The starting design was a helical minibinder of 92 residues, set against the lumazine-binding protein of Mycolicibacterium mucogenicum. Nothing was tested at the bench: all structures and effects on binding were computed.

Target sequence: MVLVAGIGAYAYWHDHERAKQVAEIRKVINQFADASDTADTKKMATLMCREEAAQFTSDVPNASDVGPIVPGQRQAVEIAYVVIKDDTAMVGVTRPPLPTVNFDLKRENGTWKLCNA

Starting design: QEPPAGAVFLEILRESEGLSFEEFVDLVAEKLKKDPNAPRALKYLPFSGALSEEKRRIIAELREGVDPNDPDFDRKVEERAREVKAKVRRRR

A model of the two together, with the target as the first chain:
């Protein structure tokens, strides 16, 4: 059953690689949620692709004297789906009870970034 | 020129302080009509724990009812704002 063993090894590697990419995407989503909770727009921009970050901040100073908006009041982030296609992805994200919002991501220089072009 | 989406995001958070929920609907509706980057900012705001649950719901409801590419966008934003205010009153 050499063919069956080869299929099993490929399936294992494929599942491992997908799980790795999903974990990285979850990390980006959680970091973005954390940044948005404190209105840290500079941090939010670092999690975006070049094109979206340029539209989001335009290098306007995010003055620290704006202050934190709401410290430590974090609501759970739930991920409803992750669809990965080469260097792009779609992620369904919600903070219940609100509906799922789709975010588009691109891999930019080996790193997943939000890219809602 | 026009404020980027991150600036609109911050303006809504700052200007929402002390507003009733119905006043918040009007604030967001005005941003949608005046700022071309407001629709993009509204994609992020339901995500932000800096807003209360009801304000995040208001943002999501306003986003659902309007299309920035619609030639009647401003009128439809005003119509949607009235609908959302009615929903807010029912939830009281």
């Amino acid at each position: 059953m050499v063919l069956v063993a080869g299929i099993g090894a490929y399936a294992y590697w494929h599942d491992h690689e997908r799980a790795k990419q999903v974990a990285e995407i979850r990390k980006v989503i959680n970091q973005f949620a954390d940044a948005s909770d404190t209105a840290d727009t500079k941090k939010m921009a670092t999690l975006m692709c070049r094109e979206e970050a340029a539209q989001f901040t335009s290098d306007v100073p995010n003055a620290s004297d704006v202050g934190p908006i709401v410290p430590g009041q974090r609501q759970a982030v739930e991920i409803a789906y992750v669809v990965i296609k080469d260097d792009t992805a779609m992620v369904g994200v919600t903070r219940p009870p609100l509906p799922t919002v789709n975010f588009d991501l691109k891999r930019e220089n080996g790193t997943w970034k939000l890219c809602n072009a | 020129q026009e404020p980027p989406a991150g600036a609109v995001f911050l303006e809504i958070l700052r200007e929402s302080e002390g507003l009733s929920f119905e006043e918040f609907v009007d604030l967001v509706a005005e941003k949608l009509k005046k700022d071309p980057n407001a629709p993009r900012a509204l994609k992020y705001l339901p995500f932000s724990g800096a807003l209360s649950e009801e304000k995040r719901r208001i943002i999501a409801e306003l986003r659902e009812g309007v299309d920035p590419n619609d030639p009647d966008f401003d009128r439809k934003v005003e119509e949607r704002a009235r609908e959302v205010k009615a929903k807010v009153r029912r939830r009281r």

Binder helix 3 laid Y44 against target F32, M44, M48 and F56, and F47 against target F32, V93 and F103. On helix 1, binder A5 and G6 made backbone hydrogen bonds to target Q55 and F56, while F9 rested on target S36, A39, T41 and M44. Helix 4 reached the target loop at P97 and L98. Each mutant below was made from the best design at that point, called the parent. Replacements always refer to the binder.

## Mutant 1

With P4H+F9N+L10T+R14K, the modelled interface deteriorated sharply, and no reliable pose emerged. In the parent, binder P4 had touched target F56, S58 and V60, and F9 and L10 had covered target T41. Making these three positions polar probably removed useful nonpolar packing.

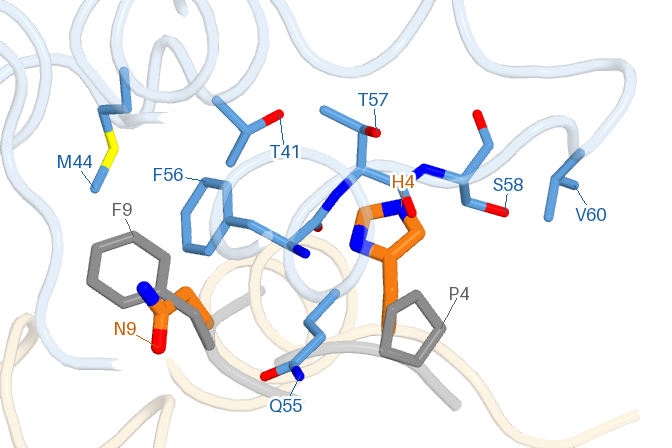
P4H and F9N near target T41, M44 and F56, with old side chains gray, new ones orange and target residues blue. Dashes in these pictures mark polar contacts in a single prediction; the text follows the consensus of the predictions, so the two can differ.

## Mutant 2

R14Y+A50K+R57K reduced predicted binding. Binder Y14 only grazed target V66, on which the arginine had rested. K50 kept the alanine's contact with target I69 and added T38 and A39, while K57 still met target L98. These modest shifts did not clearly explain the decline.

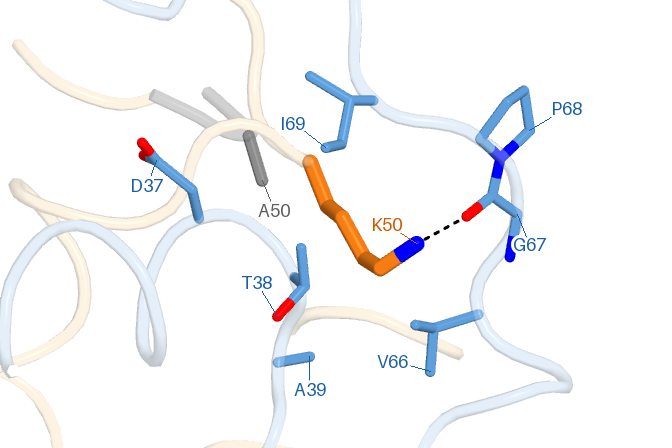
A50K beside target T38, A39 and I69.

## Mutant 3

After A5G+L10Q+F47Y+A50R, predicted binding was greatly reduced. Lacking a methyl group, binder G5 lost its packing on target F56. Y47 hydrogen-bonded to the backbone of target V93 but left F32. Q10 added a hydrogen bond to the backbone of target A39, and R50 stayed on I69. The new polar contacts apparently did not repay the lost aromatic packing.

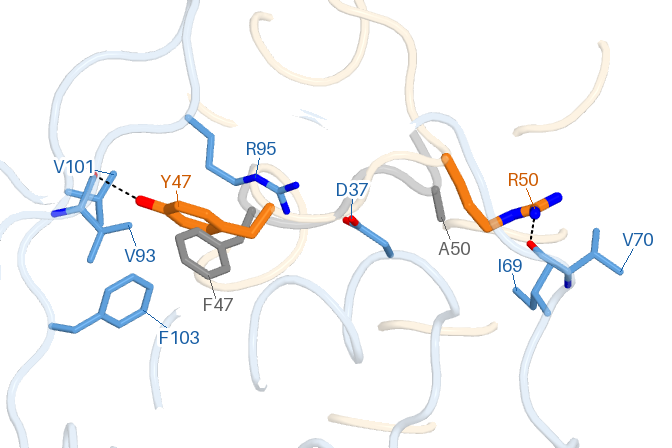
F47Y and A50R among target I69, V93, R95 and F103.

## Mutant 4

E53M+A60M improved the modelled interface. Binder E53 had touched target P97, and methionine reached L98 as well. A60 had made no lasting contact, whereas M60 lay on target L98 and P99. Flexible, nonpolar side chains plausibly suited this loop of prolines and leucine, though neither replacement was tried alone. This mutant became the parent.

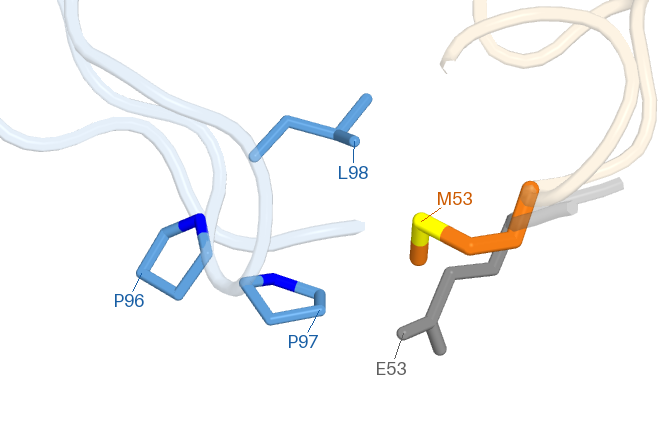
E53M against target P96, P97 and L98.

## Mutant 5

Predicted binding under F47M+G49K+R91A+R92Q was improved. Binder M47 kept the phenylalanine's packing on target F32, A33 and F103 and its backbone hydrogen bond to R95. K49 retained the glycine's backbone bond to target D37, and its side chain lay along D37 and R95 and hydrogen-bonded to Q75. Binder R56 lost its own bond to Q75, along with a close approach to the like-charged R95.

Positions 91 and 92 had no stable target contact before or after. The lysine's added reach was a plausible source of the gain, but all four replacements were carried forward together.

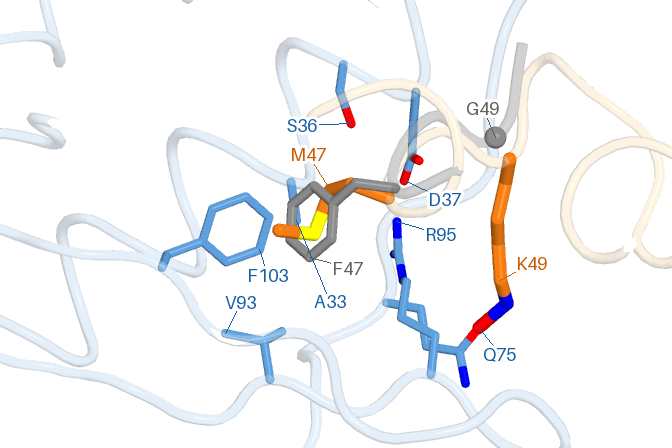
F47M and G49K near target A33, D37, Q75, R95 and F103.

## Mutant 6

A5K+E17R+Y44L+R57N made the modelled interface much worse. In the parent, binder Y44 had packed on target F32, M48, F56 and F103 and hydrogen-bonded to E52 and N116. Leucine, shorter and without a hydroxyl, kept only F32 and F56. K5 lost the backbone bond to target Q55, N57 scarcely reached L98, and R17 merely brushed the loop around V66. The loss at position 44 was a likely contributor.

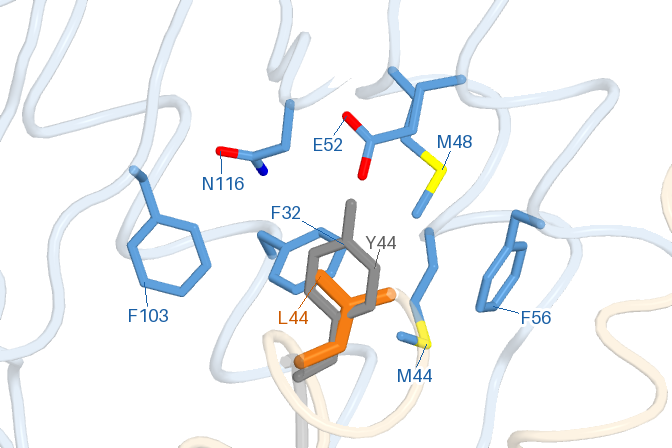
Y44L among target F32, M48, E52, F56 and N116.

## Mutant 7

With P4Y+F9N+L13E+R40P, predicted binding fell steeply and the binder found no convincing pose. Binder F9 had covered target S36, T41 and M44, and L13 had touched A39. Both became polar. Proline could not reproduce R40's salt bridge to target E52 or its hydrogen bond to Q55, and may also have distorted helix 3.

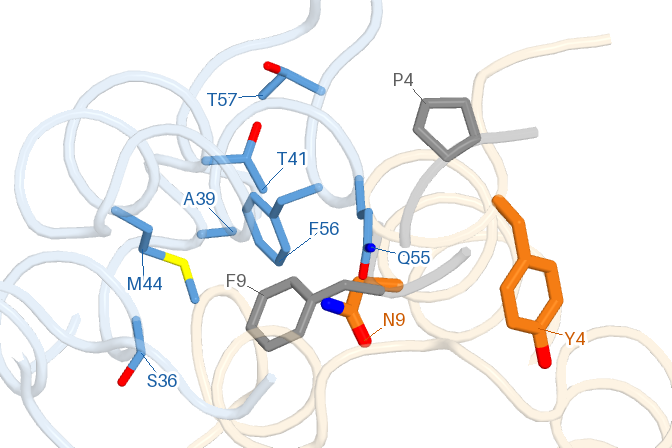
P4Y and F9N laid onto the parent's pose, near target T41, M44, F56 and T57.

## Mutant 8

For A7V+L10I+Y44R+R57K, the result was a large drop in predicted binding. Binder R44 formed a salt bridge with target E52 but lost F56 and F103, and R40's bridge to E52 disappeared. V7 and I10 picked up target V60 and V66 respectively, while K57 slipped from L98. A charged side chain seemed a poor substitute for a ring in this largely nonpolar pocket.

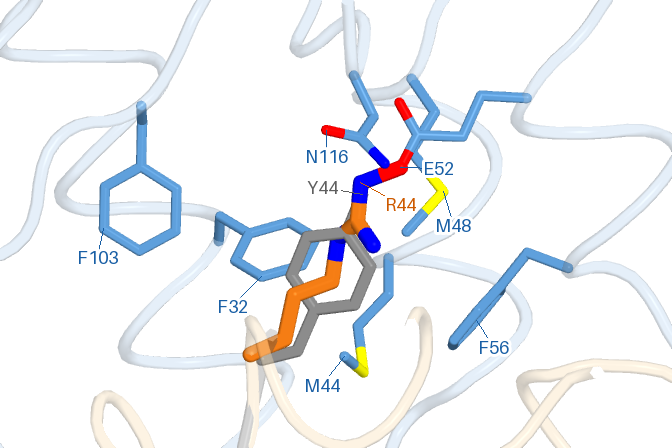
Y44R with target F32, M48, E52, F56 and F103.

## Mutant 9

P4S+R14P+Y44I caused the modelled interface to deteriorate badly, and the pose shifted. Binder I44 touched target F32, M44 and F56 but made none of the tyrosine's hydrogen bonds. S4 bonded to the backbone of target F56, yet helix 1 lost contacts with target A39 and T41, perhaps because P14 disturbed it.

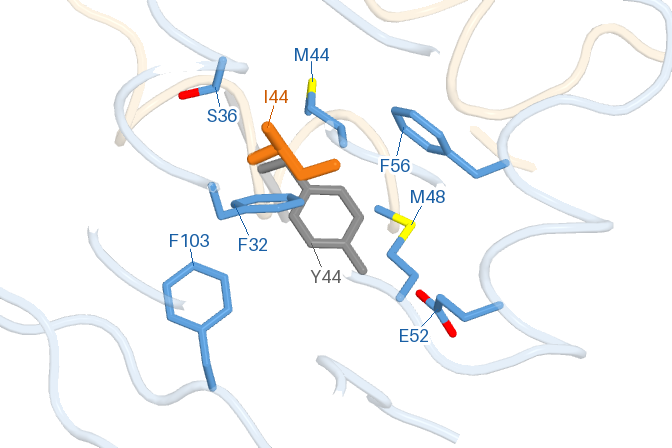
Y44I near target F32, M44 and F56.

## Mutant 10

On making F9R+L10M+R14S+K43V, predicted binding was heavily reduced, with no dependable pose. Arginine put a charge where binder F9 had packed on target T41 and M44. Valine was probably too short to replace K43, which had hydrogen-bonded to the backbone of target N102 and lain along F103 and N116.

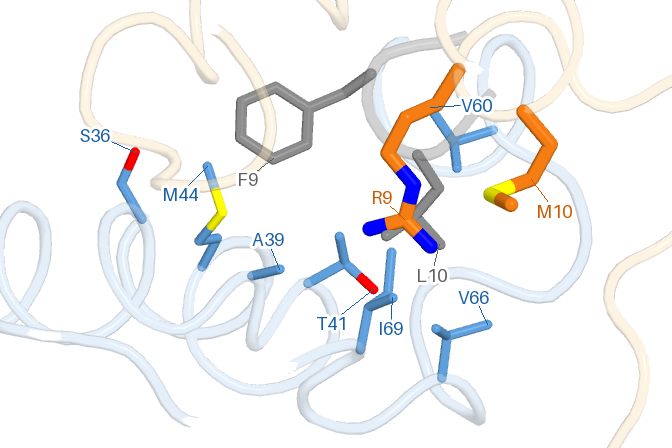
F9R and L10M near target A39, T41, M44 and V66.

## Mutant 11

R14K+K43R left predicted binding essentially unchanged, and the parent was kept. Binder position 14 stayed at the fringe, near target V66. R43 still touched target N116 but lost N102 and F103, and R40's salt bridge to target E52 vanished. With both charges conserved, these particular contacts appeared to be negotiable.

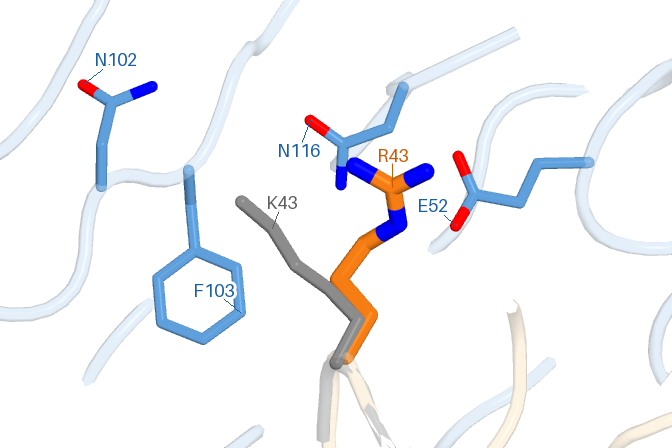
K43R beside target N102, F103 and N116.

## Mutant 12

With N37R+R40H+M60R, the modelled interface worsened considerably. Binder H40 hydrogen-bonded to target E52 but lost the arginine's bonds to Q55 and N116, although R37 newly reached the Q55 backbone. R60 kept only target P99, where methionine had also covered L98 and V101. The shorter reach at 40 and the charge at 60 could both have cost binding.

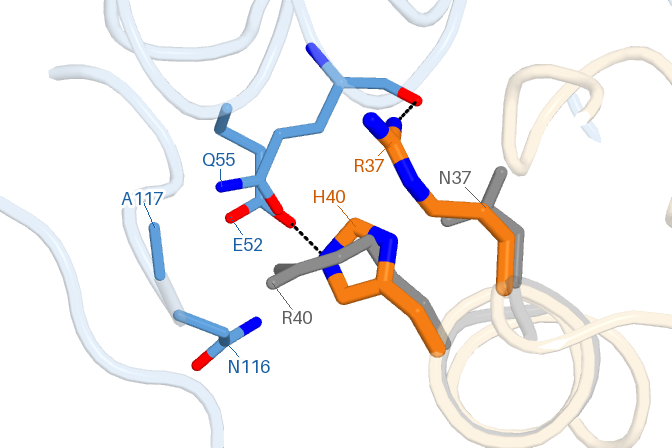
R40H and N37R near target E52, Q55 and N116.

## Mutant 13

L10W+Y44L+R57M greatly reduced predicted binding and moved the binder. This time L44 made no lasting target contact. Bulky W10 met target P61 instead of A39 and T41. M57 remained on target L98, but binder M53 and M60 came away from it, suggesting a disruption across the whole interface.

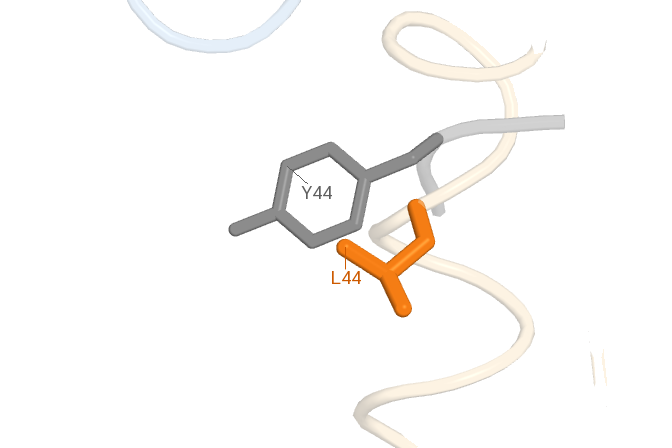
Y44L with the parent laid onto the mutant's pose, and no target residue near enough to draw.

## Mutant 14

Under A5V+Y44N, the modelled interface deteriorated severely, leaving no trustworthy pose. Asparagine could offer hydrogen bonds but little of the tyrosine's surface for target F32, F56 and F103. Branched valine may also have crowded the spot where binder A5 had bonded to the backbone of target Q55.

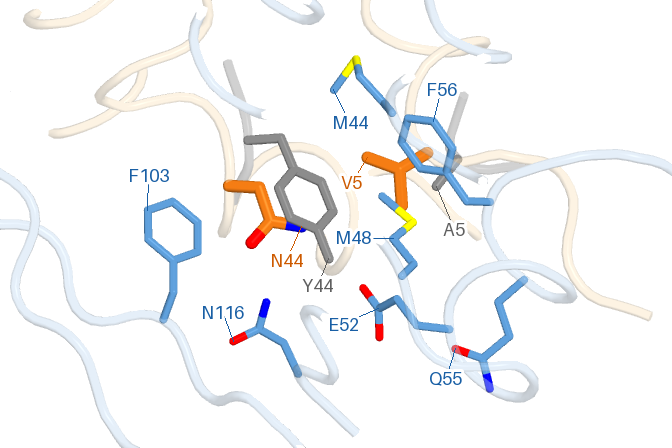
Y44N and A5V laid onto the parent's pose, near target M48, E52, Q55 and F56.

## Mutant 15

S52P+M53V+E54D improved predicted binding and gave a new parent. Binder V53 covered target P97 and L98 as methionine had, positions 52 and 54 stayed clear of the target, and R40 lost its salt bridge. The contacts did not account for the gain. One possibility was that proline stiffened the loop leading into helix 4.

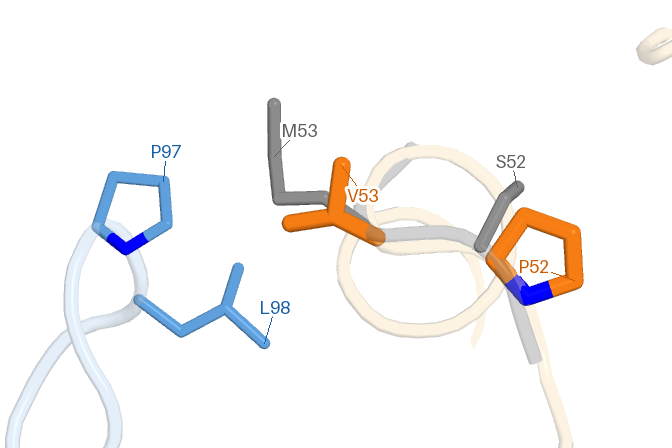
M53V and S52P beside target P97 and L98.

## Mutant 16

With A7I+L13F+Y44E, predicted binding was sharply reduced and no credible pose remained. Binder A7 and L13 had only skimmed target F56 and A39. Glutamate at 44 would have placed a negative charge among aromatic rings and next to target E52, making it the likeliest cause.

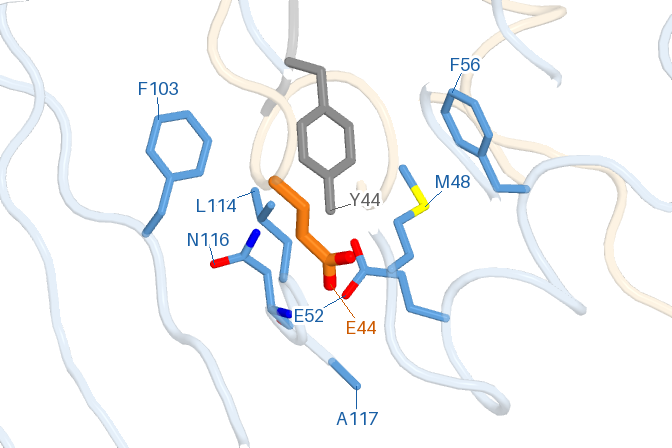
Y44E laid onto the parent's pose, among target M48, E52, F56 and F103.

## Mutant 17

E17W+K43Y+M47N+R63L led to a major deterioration of the modelled interface, again without a reliable pose. Binder M47 had packed on target F32, A33, V93 and F103, a nonpolar patch ill suited to asparagine. Tyrosine removed the charge at 43, while positions 17 and 63 had made little or no contact.

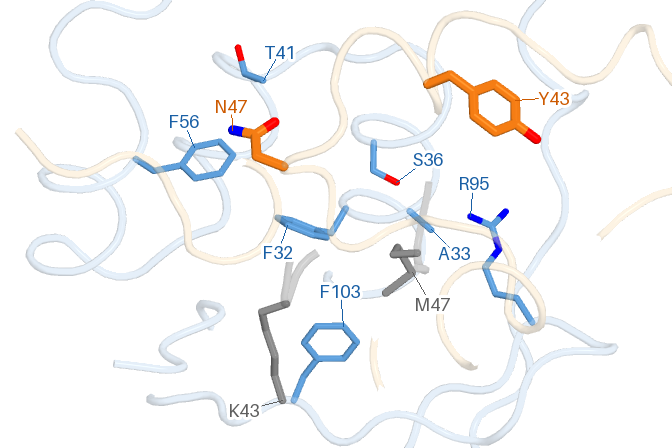
M47N and K43Y laid onto the parent's pose, near target F32, A33, R95 and F103.

## The final design

Mutant 15 was the best overall, carrying F47M+G49K+S52P+M53V+E54D+A60M+R91A+R92Q. Its interface was modelled with confidence, and its predicted binding was far better than that of the starting design.

Final sequence: QEPPAGAVFLEILRESEGLSFEEFVDLVAEKLKKDPNAPRALKYLPMSKALPVDKRRIIMELREGVDPNDPDFDRKVEERAREVKAKVRRAQ

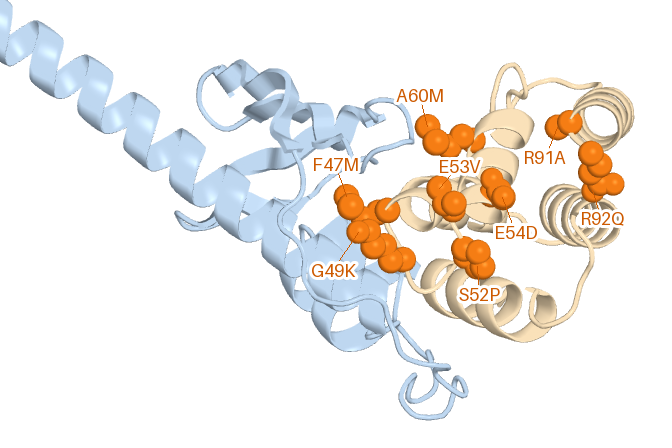
The final complex, with the target pale blue, the binder pale orange and side chains that differ from the start as orange spheres.

Because replacements always came in groups, the preferences at single positions are inferences. The predictions favored tyrosine at binder position 44, its ring against target F32, M48, F56 and F103 and its hydroxyl toward E52 and N116. Every mutant with an aliphatic, polar or charged residue there fared far worse. They also favored methionine or phenylalanine at 47, phenylalanine at 9 against target T41 and M44, and alanine and glycine at 5 and 6, where the two backbones met.

Around this core, the predictions favored nonpolar side chains at binder 53 and 60 for the target's P97 to P99 loop, and long basic ones at 40, 43 and 49, within reach of target Q55, N102 and Q75 respectively. They disfavored polar or charged residues at 9, 47 and 60, and the trading of nonpolar packing for an extra hydrogen bond or salt bridge.